# Side-chain edits in a minibinder against a MerR family regulator

The site on this target, a MerR family transcriptional regulator from Micrococcales, posed a problem of mixed chemistry. Its helices and loops placed arginines and glutamates beside tyrosines, leucines and serines. A binder had to cover the nonpolar surface while leaving charged and hydrogen-bonding groups with suitable partners.

Target sequence: MRIGELADRTGASVRSLRYYEERGLIAAQRSSTGQRLFAEDSVQRVRLIRGLLSAGLGTEAISDVLPCLSEPATQTSELTRRLIQEHDRLVEEIRQRETMRCALQQIIDESPPLGATDIQ

Starting binder, 84 residues: RRALRRLSRRELRALARFLSQAFERGADRAALQELAFESYEELFGDGSPEARRGFEAIDEVLDVMFDRGLRDPDDVERVIRELA

Co-folded model of the target and the binder:
């Protein structure tokens, strides 16, 4: 697929996809006319890259992790520790968001029904 | 570090402004990167040499910020100064 389709299917911008390719996180093959073509598995790879970025990993750390996900024997202890740290941070963030959601739900449950108040 | 040292004074000011603005939104790292990339490219031109250098510098600053647990917009300029 061309980079525009990859962007549409992953929600990444074309500029970010070009950056990922320049950093070696994704790879394009060349068509007979020299156009960049991405394999179908590039969609899941970009989604994984974006998930790891959302978890706070940088492109260098992601570059280290991606081969290890395919071949666990190459995973270093330092990389494993970083992944655990980001996982634990996300667990705590989810807990805090759930606490906030529950508090809002309780306020809503104790509020007048919709249409009973003139609140905008 | 290396990319950030290649930026001009104008580029460094833009970097600081756009990253600070992105952090004010409280987005995750993926969103911060997208916002900063977009703003930087809009200023310096799509596909320009300045934009390409800026993307690497944005990534370098985000690495330091996240490694240190820094999320405050006010920390952005300090980190840029340390790396420059």
């Amino acid at each position: 697929m061309r980079i525009g389709e990859l962007a549409d299917r992953t929600g990444a911008s074309v500029r970010s996809l070009r950056y990922y390719e320049e950093r070696g996180l994704i790879a394009a093959q060349r068509s007979s006319t020299g156009q960049r073509l991405f394999a179908e598995d590039s969609v899941q790879r970009v989604r994984l890259i974006r998930g790891l970025l959302s978890a706070g990993l940088g492109t260098e750390a992601i570059s280290d992790v991606l081969p290890c996900l395919s071949e666990p024997a190459t995973q270093t202890s330092e990389l494993t520790r970083r992944l655990i740290q980001e996982h634990d941070r996300l667990v705590e963030e989810i807990r805090q968001r759930e606490t906030m959601r529950c508090a809002l739900q309780q306020i809503i449950d104790e509020s007048p029904p919709l249409g009973a108040t003139d609140i905008q | 570090r290396r990319a950030l040292r290649r930026l001009s004074r104008r580029e460094l000011r833009a970097l600081a402004r756009f990253l600070s603005q992105a952090f004010e939104r409280g987005a995750d790292r993926a969103a911060l990167q997208e916002l900063a990339f977009e703003s930087y490219e809009e200023l310096f031109g799509d596909g320009s040499p300045e934009a390409r250098r800026g993307f690497e510098a944005i990534d370098e600053v985000l690495d330091v910020m996240f490694d240190r647990g820094l999320r405050d917009p006010d920390d952005v300029e300090r980190v840029i100064r340390e790396l420059a």

All structures and binding outcomes were predicted, and none were measured. In each round a script edited the parent sequence, meaning the best design so far, and the result was compared with that parent. Edits always refer to binder positions.

## The face around target Y19

Round 1 introduced E56R, and predicted affinity was higher. In binder helix 3, E56 had only grazed target Y19, whereas the arginine formed a salt bridge with target E22. Reversing the charge near an acidic residue plausibly explained the gain. The edit entered the parent sequence.

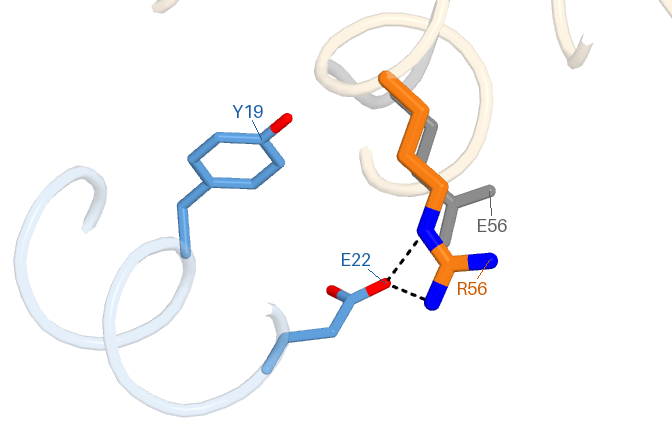
E56R beside target Y19 and E22, with the old side chain in gray, the new one in orange and target residues in blue. Only one of the repeated predictions is pictured each time, with dashes for its possible hydrogen bonds; the description keeps to bonds found in a majority of the models.

With Q33M in round 2, computed binding went up. The glutamine, in binder helix 2, had made only glancing contact with target Y19, Y20 and L53. Methionine packed against Y19 and L53, and its flexible, nonpolar chain probably suited that ring and leucine better than an amide did. M33 was carried forward.

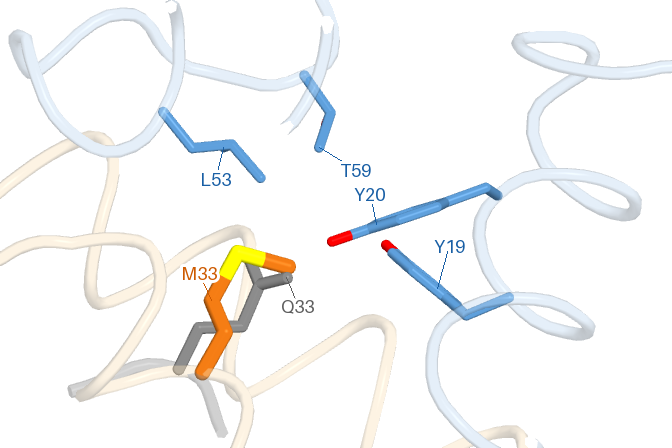
Q33M with target Y19, Y20, L53 and T59.

Round 3 tested D59W, for which predicted affinity was far lower. In the parent sequence, this helix 3 aspartate lay against target Y19 and T59, hydrogen-bonded to both, and formed a salt bridge with target R23. The tryptophan variant could not be placed on the target with confidence, so its contacts were unknown. A bulky, neutral ring was presumably a poor substitute for a compact carboxylate in this polar network. D59 was retained.

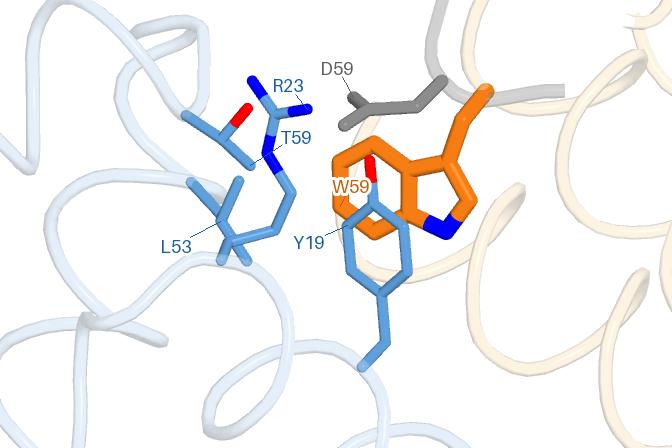
D59W with target Y19, R23, L53 and T59.

## The stretch from target R50 to E60

Round 4 combined A30L with G47N, and computed binding went up. In binder helix 2, A30 had rested on target L53 alone, while leucine also reached R50 and S54. In a binder loop, G47 had lacked a steady contact, and asparagine packed against target R18. Meanwhile, binder R29 left target L53, and binder E34 lost its hydrogen bond to the backbone of target S13. Broader coverage may have outweighed these losses, although neither edit could be credited separately. Both joined the parent sequence.

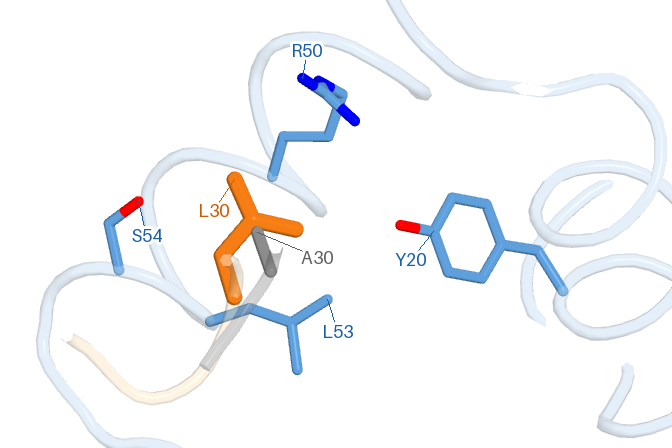
A30L with target Y20, R50, L53 and S54.

D63E, in round 5, left predicted affinity about the same. The helix 3 aspartate had sat near the like charge of target E60, whereas the longer glutamate merely brushed target G58. Either the repulsion was minor or moving the charge did little to relieve it. The edit was not kept.

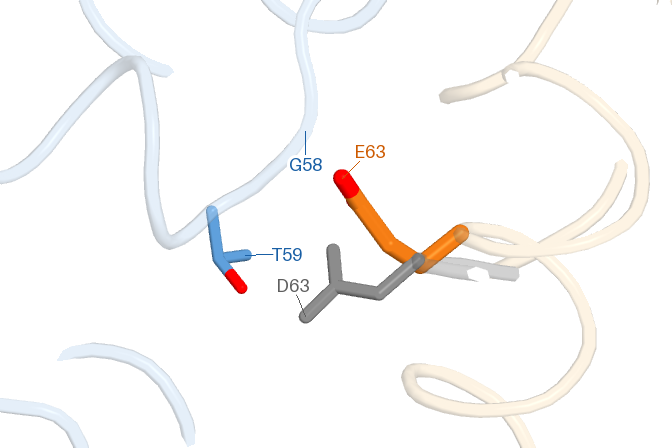
D63E with target G58 and T59.

In round 6, F66Y produced no clear change in computed binding. Both rings packed from binder helix 3 onto target G56, a loop residue with no side chain to shield its backbone. The added hydroxyl found no evident partner, and F66 stayed.

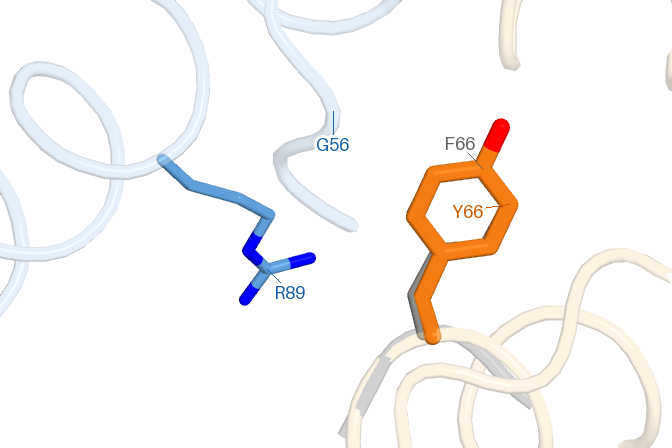
F66Y with target G56 and R89.

## Polar contacts and the supporting scaffold

Round 7 made the edit E34D, and predicted affinity held level. From binder helix 2, glutamate had hydrogen-bonded to target S13 and S16 and paired with target R50. The shorter aspartate lost S13 but kept the other interactions, which suggested that reaching S13 was dispensable. The parent sequence kept E34.

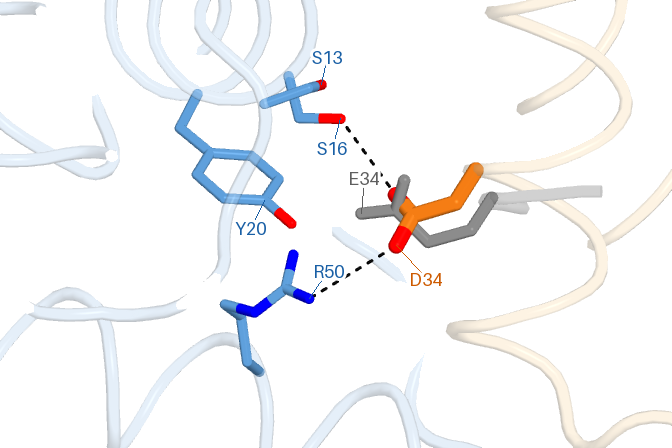
E34D with target S13, S16, Y20 and R50.

R1G and D28N were paired in round 8, with little effect on computed binding. Binder position 1 had no steady target contact in either form. At loop position 28, asparagine still lay against target S54 but lacked the aspartate's hydrogen bond. Elsewhere, binder R29 gained contact with target G58, and binder D63 was no longer close to target E60. These shifts were apparently minor or offsetting, and neither edit was adopted.

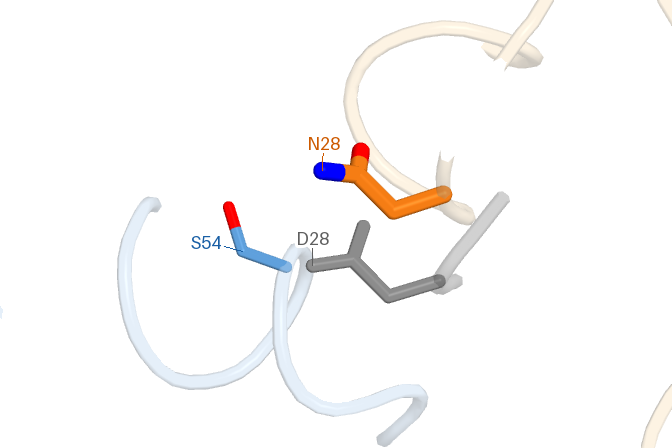
D28N with target S54.

Round 9 introduced L32I, and predicted affinity was much lower. Neither side chain at this helix 2 position touched the target steadily, yet neighbouring contacts changed. Binder M33 lost target L53, binder E38 and E41 stopped packing on target R15, and binder F37 gained target S16. Isoleucine branches close to the backbone and generally suits helices less well than leucine, so it may have disturbed the helix that presented these residues. L32 remained.

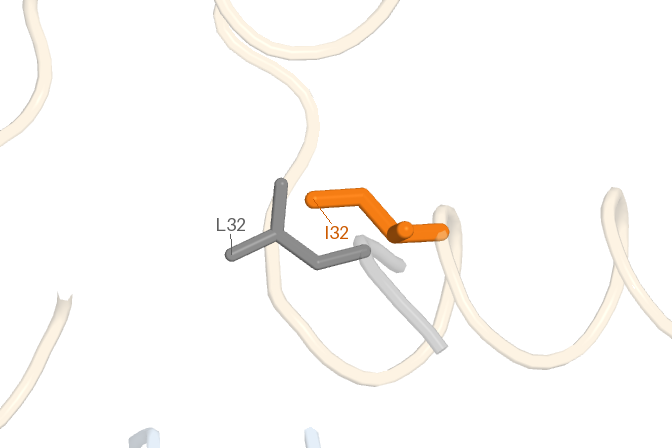
L32I, with no target residue near enough to be drawn.

Computed binding was essentially unchanged by A22G and D28N in round 10. Binder position 22, in helix 1, made no steady target contact as alanine or glycine. N28 again rested on target S54 without a hydrogen bond, suggesting that this bond contributed little. The parent sequence stood.

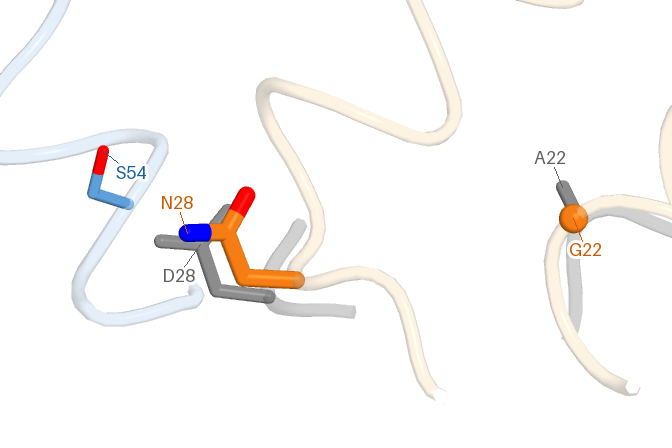
D28N and A22G, with target S54.

Round 11 joined D28N with F66Y and gave a similar predicted affinity to the parent sequence. Binder Y66 covered target G56 as phenylalanine had. Binder N28 kept only the packing on target S54, while binder L30 lost its contact with that serine. The fine arrangement around S54 thus seemed forgiving. Both edits were set aside.

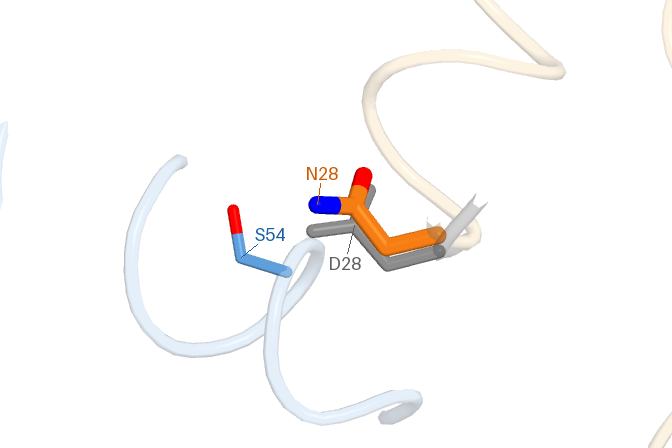
D28N beside target S54.

For Q21E with F66Y, in round 12, computed binding went neither clearly up nor down. Binder position 21, in helix 1, had no steady target contact before or after, so its new charge probably had little to act on. The ring at binder position 66 stayed on target G56. Neither edit was carried forward.

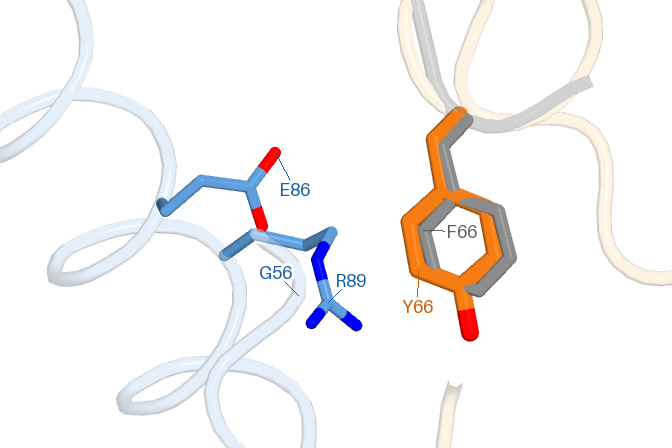
F66Y with target G56, E86 and R89.

## Binder helix 2 and its neighbours

Round 13 combined R29Q and L30Q, and predicted affinity was lower. Binder R29 had packed on target G56 and L57 and hydrogen-bonded to the G56 backbone, whereas Q29 lay against target L53 instead. Q30 touched target R50, L53 and S54 as leucine had, but with a polar side chain.

Further along the binder, M33, E38 and N47 lost their contacts with target Y19, R15 and R18, respectively. Binder E34 regained its hydrogen bond to the target S13 backbone, and binder F37 met target S16. A looser hold on the G56 loop, poorer nonpolar packing, or both could have accounted for the decline. The pair was discarded.

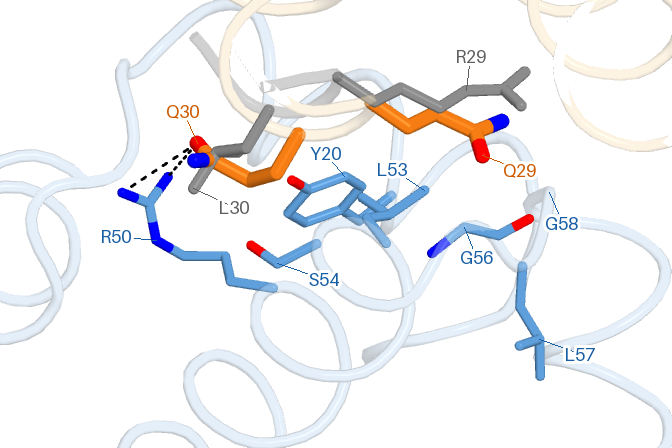
L30Q and R29Q with target Y20, R50, L53, S54, G56, L57 and G58.

E38M and F66Y, in round 14, left computed binding roughly where it was. Methionine at binder position 38 packed on target R15 as glutamate had, suggesting that this contact depended more on the chain than on its charge. Binder Y66 again lay on target G56. The parent sequence was unchanged.

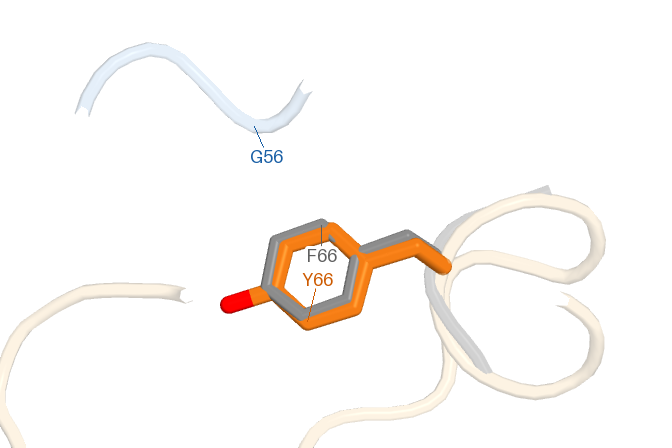
F66Y beside target G56.

In round 15, F37W was paired with F66Q, and computed binding went down sharply. Binder F37 had packed on target Y19, and tryptophan extended to R15 and S16 as well. Binder Q66 replaced the ring's packing on target G56 with a hydrogen bond to its backbone. Binder R29 lost its own bond to that backbone and gained contact with target G58, while binder E38 and N47 lost target R15 and R18, respectively.

Crowding by tryptophan and removal of the ring at position 66 were both plausible causes, but the round could not separate them. Both phenylalanines were retained.

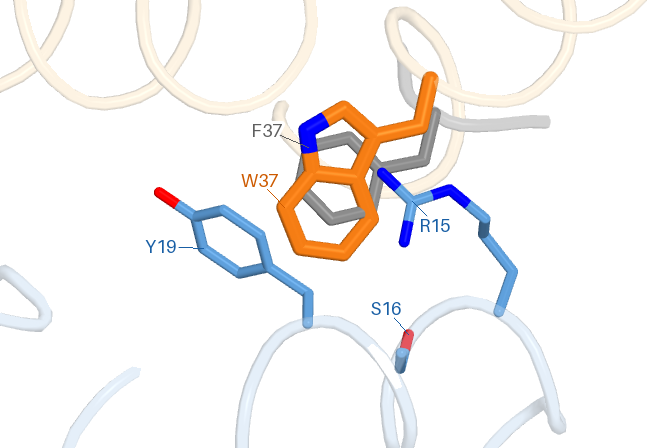
F37W with target R15, S16 and Y19.

Predicted affinity was about the same after A27S in round 16. Neither alanine nor serine at this binder loop position touched the target steadily, so the hydroxyl probably had nothing to add. A27 stayed.

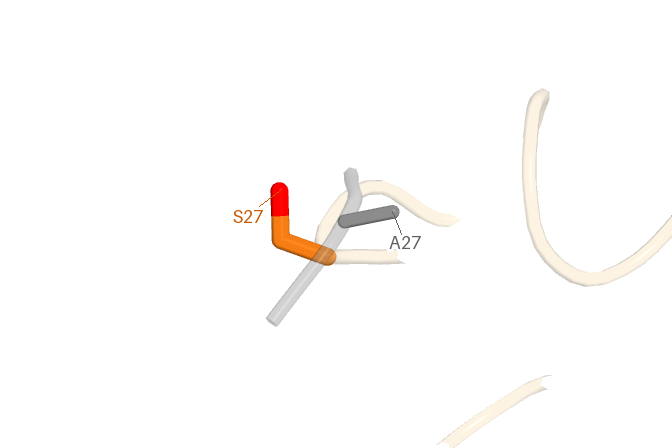
A27S, with no target residue within drawing range.

Round 17 tested L30W, and computed binding remained comparable. Tryptophan kept leucine's packing on target R50 and L53 but lost S54. Binder R29 regained target L53, while binder E34 lost its salt bridge with target R50. The position appeared to have room for a large ring without benefiting from it, and L30 was kept.

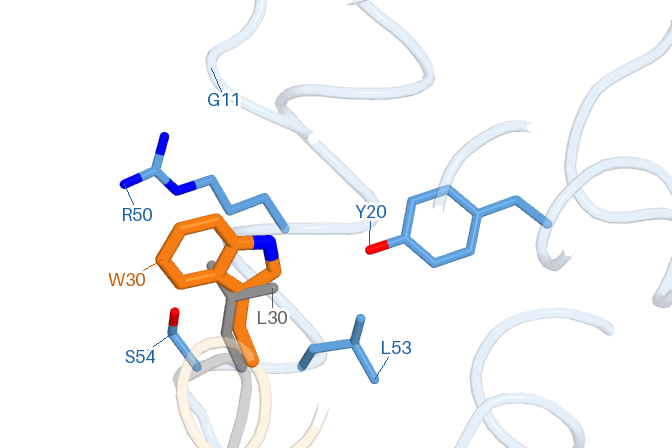
L30W with target G11, Y20, R50, L53 and S54.

## The assembled interface

The best design was the parent sequence established in round 4, carrying A30L, Q33M, G47N and E56R. Its predicted affinity was far higher than that of the starting binder, and its interface was modelled with confidence.

Final sequence: RRALRRLSRRELRALARFLSQAFERGADRLALMELAFESYEELFGDNSPEARRGFRAIDEVLDVMFDRGLRDPDDVERVIRELA

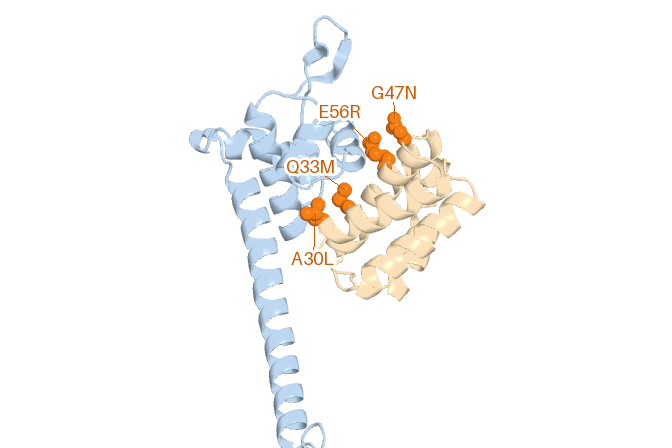
The whole final complex, with the target in pale blue, the binder in pale orange and side chains that differ from the start as orange spheres.

The predictions favored nonpolar coverage of target Y19 and L53. Binder M33 spanned both, F37 and F55 lay on Y19, and L30 covered L53, although the leucine's gain was shared with N47 at target R18. The target's G56 loop was met by binder R29 and an aromatic ring at position 66, either phenylalanine or tyrosine.

Among polar positions, the predictions favored a compact acid at binder 59, facing target Y19, R23 and T59. Either acid served at binder 34, near target S16 and R50, and binder E41 paired with target R15. Arginine was preferred to glutamate at binder 56, though the reason remained uncertain: in the final model it lacked the salt bridge to target E22 and packed on target Y19 and R23, despite sharing the latter's charge.

The edits to avoid, by these predictions, were tryptophan at binder 59, isoleucine in place of the supporting L32, and the pairs R29Q with L30Q and F37W with F66Q.